Tuning a minibinder against thymidylate kinase

The target is thymidylate kinase from Prochlorococcus marinus.

Target sequence: MKGIFLVLEGIDGCGKSTQIEHLAQWLPLSGLMPSAAKLFITREPGGTRLGKSLRQLLLGTSPTDESPKPLTELLLYAADRAQHVSQVIQPKINNGDWVISDRFSSSTLAYQGFGRRLDKSLIKELENIATQGITPDLTFLLEIPVSESIKRRENTRKDRIESEGEIFLKRVSDGFSYIAKNDNWLVIPANQKKDIVSKQIENKLINYFQNISSLKNERS

Starting binder sequence: MRRRTIREFIRAAWEAGGTELSVRRLPDADPPDDPDAPARYVVTAELDGETLRLYYSDAEADEALRR

Folding the sequences together gives this model.
């Protein structure tokens, strides 16, 4: 039986890592997972050893002022994703294990498509290759205002992407909202206390698996 | 010295460059690493070619969930 692939998306500062850390402990305790299943927690970029090097190229700051051009950036994200799917996501799901990822394919459409205004049709074709037929079973969008993202990151070291201006972040935020509507994601208002956000995510997961169980019982 | 919670271990492992982080609830029959405190969770990470593995009791896991 295949495992479950879960993804959290949202602009920087929306609380994805906090919620993933919570789910890492809660989900195995919740009774929702098969007893033999492991829950793998991962992220993009950098979910593999090769991906760690790619993450440094994509998100690191360079003292020589050389940064990837937008097309190079896009291809490096796709390369990271292709390695991540082949080495981690696909094998774990095929083994019946569950995977939660901090970002996946839709982050590229939001940041490189909507944010950098690269050709979205090209991005979709590239992502078809990189994802190798894997799609998330559920995606959560943790939604906050751009102003709140900026405020939350005010005193933190920023990576290269986080150093983009407010206009870029607004385009990315609009991109996530567009994708979430079109792909029927679970949107969570994340401008709330972290425990309230956690409970909302828990309730959505419980409801999703209860609905599946109810439909299967009607067959008998 | 206070043991890292599951959340703290995941964060530390990620910051150290760890990959393939996993959490599994152990069935009651699995032998614990610490015979004085029965483990109910195993947490793993791949770091520098090694598998790091920590075991947590229910009490330790419940404390982490309160955060």
């Amino acid at each position: 039986m295949k495992g479950i692939f879960l993804v959290l998306e949202g602009i920087d500062g929306c609380g994805k890592s906090t919620q993933i850390e919570h789910l890492a402990q809660w989900l195995p305790l919740s009774g929702l997972m098969p007893s033999a299943a492991k829950l793998f927690i991962t992220r993009e970029p950098g979910g593999t050893r090769l991906g760690k090097s790619l993450r440094q190229l994509l998100l690191g700051t360079s003292p020589t002022d050389e940064s990837p051009k937008p097309l190079t950036e896009l291809l490096l994200y796709a390369a990271d994703r292709a390695q991540h799917v082949s080495q981690v996501i696909q094998p774990k799901i095929n083994n019946g294990d569950w995977v939660i990822s901090d970002r996946f394919s839709s982050s590229t459409l939001a940041y490189q498509g909507f944010g950098r205004r690269l050709d979205k049709s090209l991005i979709k074709e590239l992502e078809n290759i990189a994802t190798q037929g894997i799609t998330p079973d559920l995606t959560f969008l943790l939604e906050i205002p751009v102003s709140e993202s900026i405020k939350r990151r005010e005193n933190t070291r920023k990576d290269r992407i986080e150093s983009e201006g407010e206009i870029f972040l607004k385009r990315v935020s609009d991109g996530f909202s567009y994708i979430a509507k079109n792909d029927n994601w679970l949107v969570i208002p994340a401008n709330q206390k972290k425990d309230i956000v956690s409970k909302q995510i828990e309730n959505k997961l419980i409801n999703y698996f209860q609905n599946i169980s109810s439909l299967k019982n009607e067959r008998s | 010295m206070r043991r890292r919670t599951i959340r703290e271990f995941i964060r530390a492992a990620w910051e150290a460059g760890g990959t393939e982080l996993s959490v599994r609830r152990l069935p009651d029959a699995d032998p614990p690493d610490d015979p004085d405190a029965p483990a109910r969770y195993v947490v793993t990470a791949e770091l520098d070619g090694e598998t790091l593995r920590l075991y947590y009791s229910d009490a330790e896991a419940d404390e982490a969930l309160r955060r």

Every structure and binding effect described here comes from computation, not from measurement.

1. Is L21V/A64D, written here as L21→V/A64→D, a variant you would regret ordering? Result: No, it improves predicted binding. Binder position 21, in strand 1, makes a backbone-to-backbone hydrogen bond with target I41 as either leucine or valine. In helix 2, A64 only grazes target Q25, and D64 has no lasting contact. Elsewhere, binder R25 settles against target L29 and binder I6 leaves target Q25. Valine favors strands and may steady the paired backbone, but the contacts do not clearly explain the gain. This variant becomes the current lead.

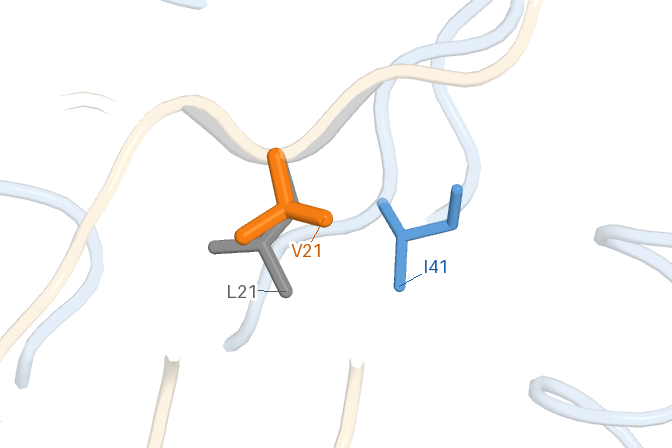
The binder's L21→V swap beside target I41, with the old side chain in gray, the new one in orange and the target in blue. Here and below, any dashes link polar atoms that lie close in one sampled model; some don't hold up in repeat predictions, and the text doesn't count them.

2. Which label fits R11→L/T19→V: beneficial, detrimental or neutral? Result: Detrimental, with a large predicted loss. In binder helix 1, R11 forms a salt bridge with target E21, whereas leucine finds no steady partner. Binder loop residue T19 rests against target G47 and T48; valine, similar in shape but without the hydroxyl, keeps only T48. The backbone hydrogen bond from binder A61 to target Q25 also goes. Both swaps remove a polar group, and this pair alone cannot show which matters more. The current lead stays.

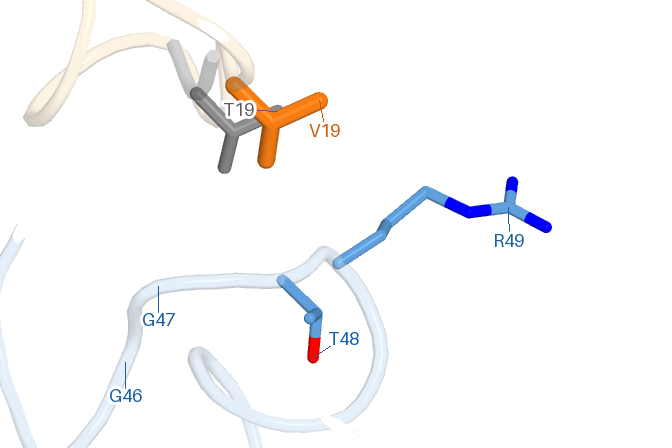
The binder's T19→V swap with target G46, G47, T48 and R49.

3. Would V23→A/R25→K count as an affinity-maturing change? Result: No, it erodes predicted affinity. Both positions lie in binder strand 1. Alanine preserves the backbone pairing of V23 with target L39 but gives up its contact with target P28. Binder R25 lies against target P28 and L29, while lysine reaches only P28. Thinner coverage of this nonpolar patch is a plausible cause, and neither swap is kept.

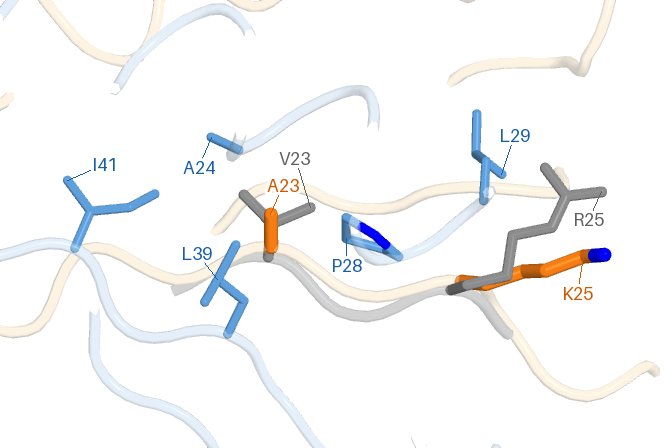
The binder's V23→A/R25→K swaps with target A24, P28, L29, L39 and I41.

4. What does R7→K/E20→A do to the binder's affinity? Result: It sharply lowers the computed affinity. In helix 1, lysine reproduces the contacts of R7 with target E21 and H22, including the hydrogen bond to H22. Binder loop residue E20, however, touches target F40 and V88 and forms a salt bridge with target K92, while alanine merely brushes F40. Losing the glutamate's charge and reach looks like the likelier cause. The current lead is unchanged.

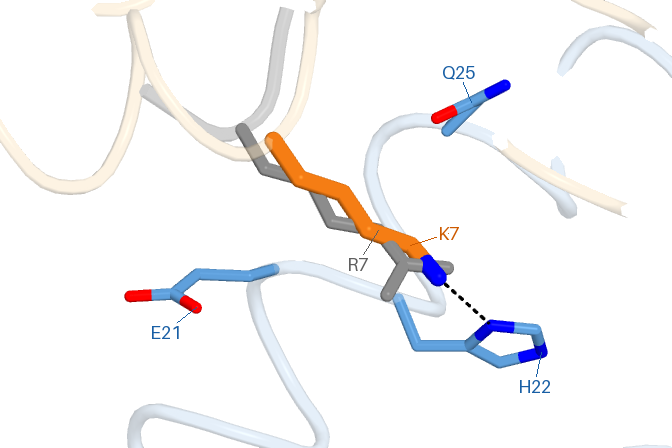
The binder's R7→K swap with target E21, H22 and Q25.

5. Does the A61→L/D62→R variant hold onto the target as well as the current lead? Result: Yes, and it is predicted to hold even better. In binder helix 2, A61 offers a backbone hydrogen bond to target Q25, and D62 scarcely reaches that residue. Now L61 nestles against target Q25 and L29, and R62 also leans on L29. Binder I6 and R7 gain contacts with target Q25, although binder E20 slips off target F40 and V88. The longer side chains probably help bury the target's leucine, with arginine contributing its hydrocarbon stem. Both swaps enter the current lead.

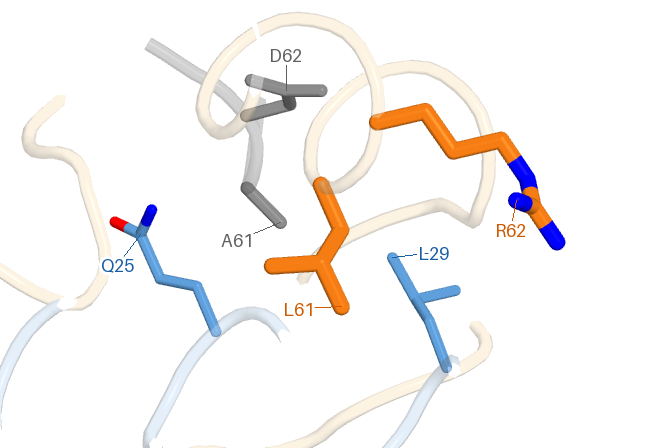
The binder's A61→L/D62→R swaps with target Q25 and L29.

6. Is I6→S/R25→N likely to harm binding? Result: Yes, the predicted harm is large. Binder I6 sits against target Q25, and serine replaces that contact with a hydrogen bond. Binder R25, by now only skimming target P28 and S35, becomes an asparagine that touches P28 and hydrogen-bonds to its backbone. Meanwhile, binder Y41 and R62 both leave target L29, and binder R7 loses its backbone hydrogen bond to target Q25. New hydrogen bonds must compete with water, so they may not repay the lost nonpolar contact. The variant is set aside.

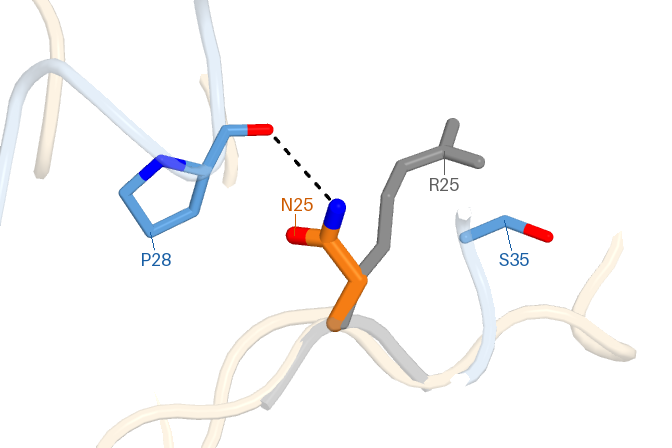
The binder's R25→N swap with target P28 and S35.

7. As far as binding goes, would you regret ordering W14→F/S22→M? Result: No, modelled binding improves. In binder helix 1, W14 contacts target T42, R43, G47 and K52. The smaller phenylalanine lies along target I41, T42 and R43 and adds a backbone hydrogen bond to R43. In strand 1, S22 touches target F40, while methionine spans both K38 and F40. Binder V21 also closes onto target I41, and binder T19 onto target G47, though binder V23 leaves target P28. A snugger nonpolar fit along the target's strand may explain the gain, which belongs to the pair. Both swaps join the current lead.

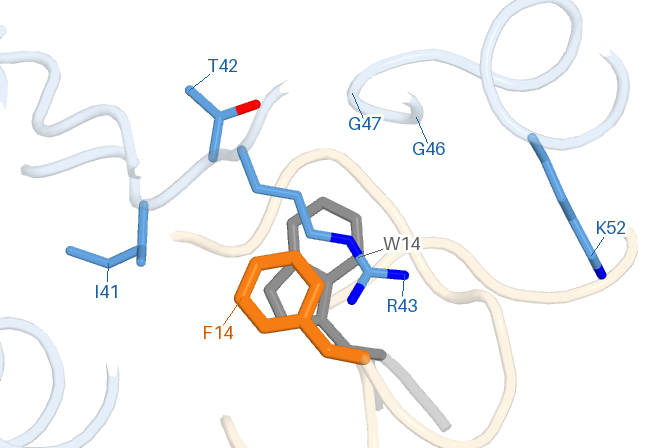
The binder's W14→F swap with target I41, T42, R43, G46, G47 and K52.

8. Is A29→G/R53→Y best called beneficial, detrimental or neutral? Result: Neutral, according to the prediction. Binder position 29 is in a loop and position 53 is in strand 3. Neither keeps up any contact with the target before or after its swap, which probably explains why such different side chains change so little. The current lead stands.

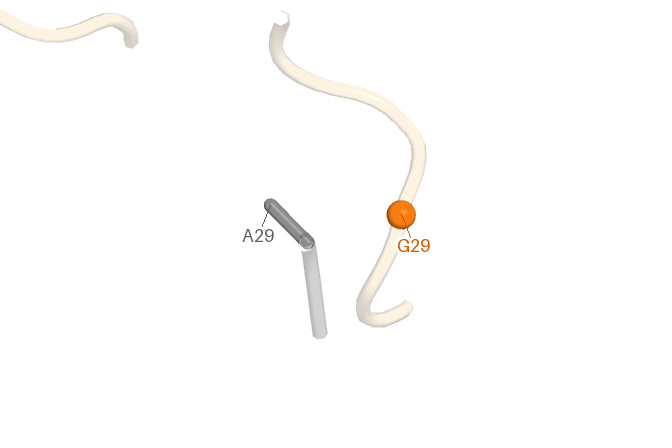
The binder's A29→G swap, with no target residue near enough to be drawn.

9. Does I6→V/P32→L mature the binder's affinity? Result: No, predicted affinity stays about flat. Valine at binder position 6 meets target Q25 as isoleucine does, suggesting that a slightly smaller nonpolar side chain is enough. Binder loop position 32 has no steady target contact in either form. Binder R7 and R11 lose some close contact with target Q25 and E21, respectively, at no evident cost. Neither swap is carried forward.

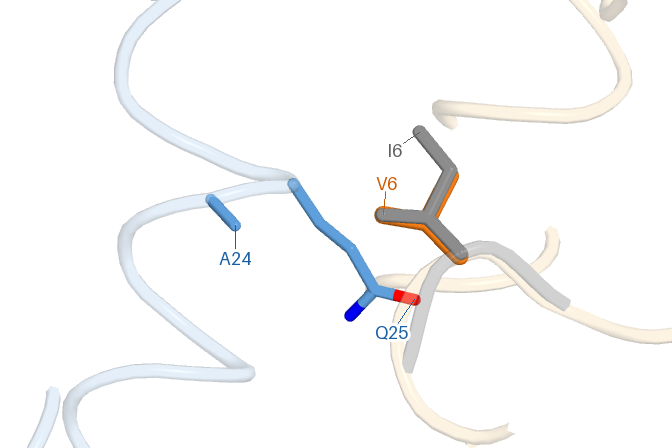
The binder's I6→V swap with target A24 and Q25.

10. How does R11→H/L61→V affect affinity for the target? Result: Not meaningfully; computed affinity holds steady. Binder position 11 trades its salt bridge with target E21 for a hydrogen bond. Valine at binder position 61 retains target Q25 but falls short of L29. Binder R25 moves onto target P28 and L29, which may compensate. The salt bridge appears replaceable in this setting, and the current lead remains as it is.

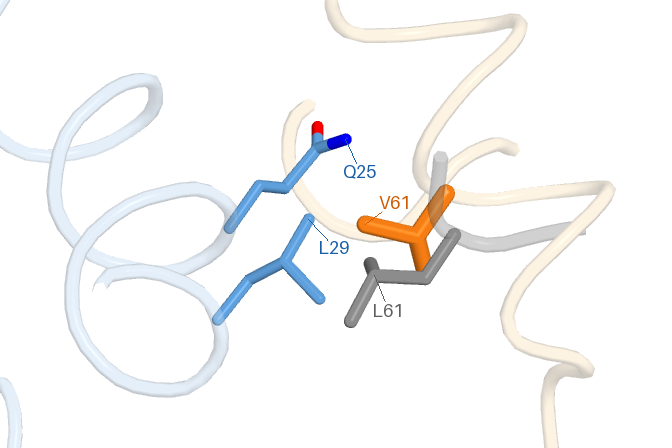
The binder's L61→V swap with target Q25 and L29.

11. With I10→W/V21→F, does the binder grip the target as well as before? Result: No, it is expected to hold on less well. In binder helix 1, I10 touches target I41, and tryptophan extends that reach to target S17, I20 and E21. Binder F21 keeps both the backbone pairing and the side-chain contact that valine has with target I41. Yet binder F14 loses target I41 and T42. The added rings may crowd this spot and displace a side chain that already fits. The swaps are dropped.

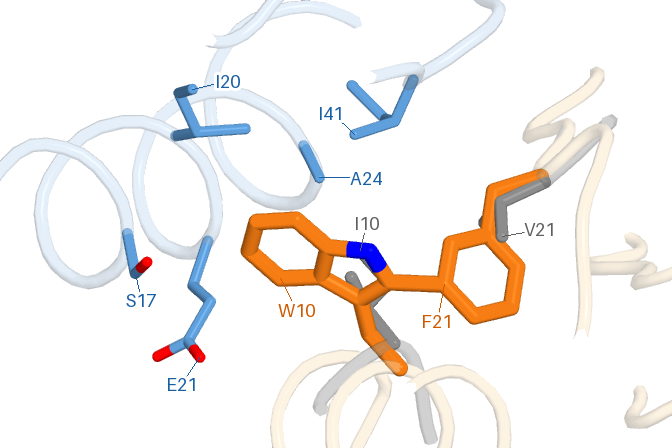
The binder's I10→W/V21→F swaps with target S17, I20, E21, A24 and I41.

12. Should you expect R7→F/R24→D to hurt binding? Result: Yes, it is predicted to be harmful. Binder R7 contacts target E21 and Q25, with a backbone hydrogen bond to Q25; phenylalanine lies against target T18 and E21 instead. In strand 1, position 24 touches target K38 as either residue, and aspartate would seem the better charge match. But binder I10 loses target I41, and binder F14 loses target T42 and its hydrogen bond to target R43. A shift of helix 1 may outweigh any benefit from the charge. The current lead is retained.

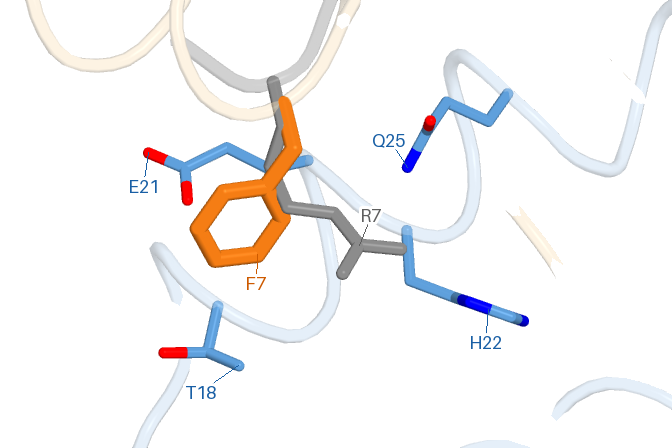
The binder's R7→F swap with target T18, E21, H22 and Q25.

13. Would ordering I6→M/R11→M be a cause for regret? Result: Not really; predicted binding is essentially unchanged. Binder M6 takes over the contact with target Q25. Binder M11 gives up the salt bridge and hardly reaches target E21. The bridge therefore seems dispensable, which points toward T19→V as the costlier swap in variant 2, although leucine and methionine need not behave alike. Neither methionine is adopted.

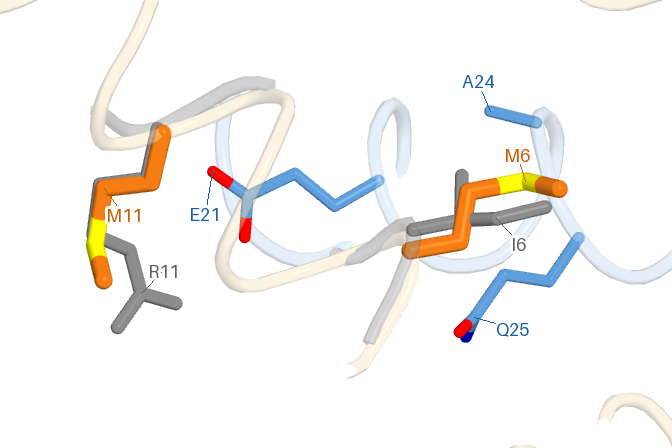
The binder's I6→M/R11→M swaps with target E21, A24 and Q25.

14. Beneficial, detrimental or neutral: which describes Y41→D/R62→N? Result: Strongly detrimental in the prediction. In the current lead, Y41 of binder strand 2 covers target P28 and L29, and binder R62 also rests on L29. The variant cannot be placed reliably on the target, so its contacts are unknown. One reasonable inference is that short polar side chains, especially a charged aspartate, suit this nonpolar patch poorly. The variant is discarded.

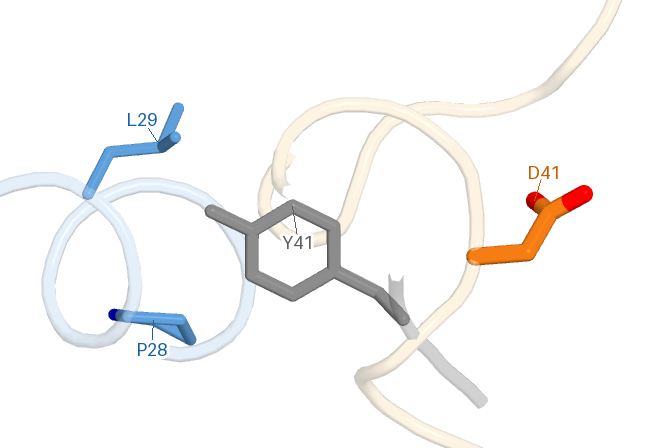
The binder's Y41→D swap, laid onto the current lead's pose, with target P28 and L29.

15. Would you class R7→Y/T19→A as affinity-maturing? Result: No, modelled affinity falls steeply. Tyrosine keeps the contacts of binder R7 with target E21 and Q25, including the backbone hydrogen bond. Alanine at binder position 19 holds target G47 but loses T48. Binder I10 and F14 suffer the same losses as in variant 12, which also puts a ring at position 7, while variant 2 also removes T19 and fares much worse than its lead. Both swaps may therefore contribute, and neither is kept.

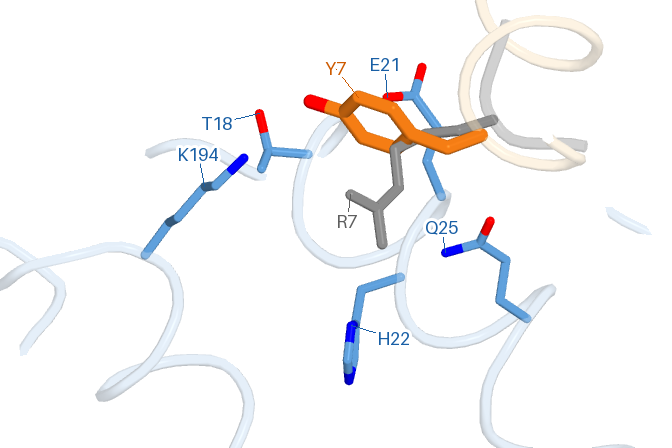
The binder's R7→Y swap with target T18, E21, H22, Q25 and K194.

16. Is R7→K/Y41→L likely to damage binding? Result: No, it is predicted to be roughly neutral. Binder K7 contacts target E21 and H22 in place of E21 and Q25. Binder L41 keeps target L29 but not P28. Binder V23 picks up target P28 and binder R25 picks up target L29, as binder L61 and R62 leave it. The patch stays covered, which may be why leucine is tolerated. The tolerance of lysine also supports E20→A as the main problem in variant 4. The current lead does not change.

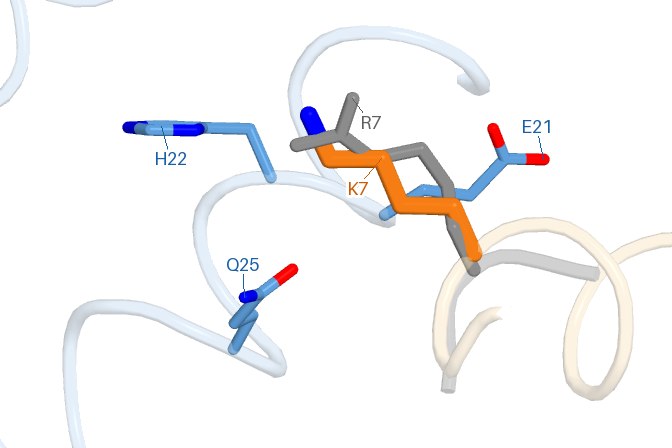
The binder's R7→K swap shown against target E21, H22 and Q25.

The best design overall is variant 7, which carries W14→F/L21→V/S22→M/A61→L/D62→R/A64→D. It is predicted to bind far better than the starting design, and its interface is modelled with confidence.

Final binder sequence: MRRRTIREFIRAAFEAGGTEVMVRRLPDADPPDDPDAPARYVVTAELDGETLRLYYSDAELREDLRR

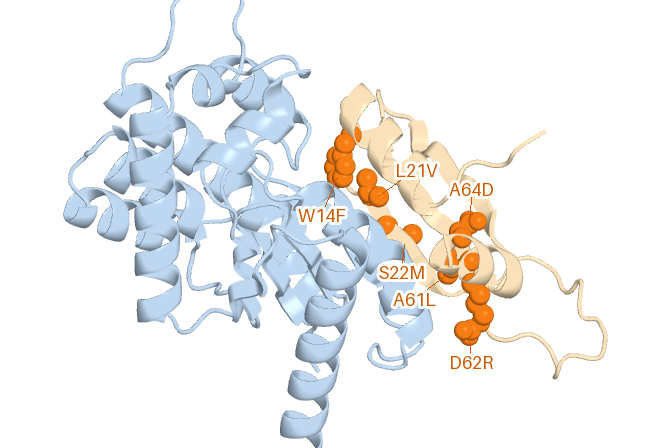
The whole final complex, with the target in pale blue, the binder in pale orange and the side chains that differ from the start as orange spheres.

What does this target want from a binder? Because the swaps come in pairs, single-position preferences are inferences. The predictions favor a strand that pairs its backbone with target L39 and I41 through binder V23 and V21. Around that pairing they favor moderately sized nonpolar side chains: binder I10 and F14 against target I41, and binder M22 across target K38 and F40.

They also favor covering the target helix from Q25 to L29. That calls for a nonpolar residue at binder position 6, tyrosine or leucine at 41, leucine or valine at 61, and a long side chain such as arginine at 62, with binder L65 resting on target Q25 and W26. In the binder's loop, they favor threonine at 19 against target G47 and T48, and glutamate at 20 opposite target K92. Arginine or lysine suits binder position 7, while the salt bridge from binder R11 appears optional.

The predictions argue against aromatic rings at binder position 7, added bulk at 10 and 21 together, and replacing T19 or E20. They also disfavor trimming the binder side chains that face target Q25, P28 and L29 down to alanine or short polar residues.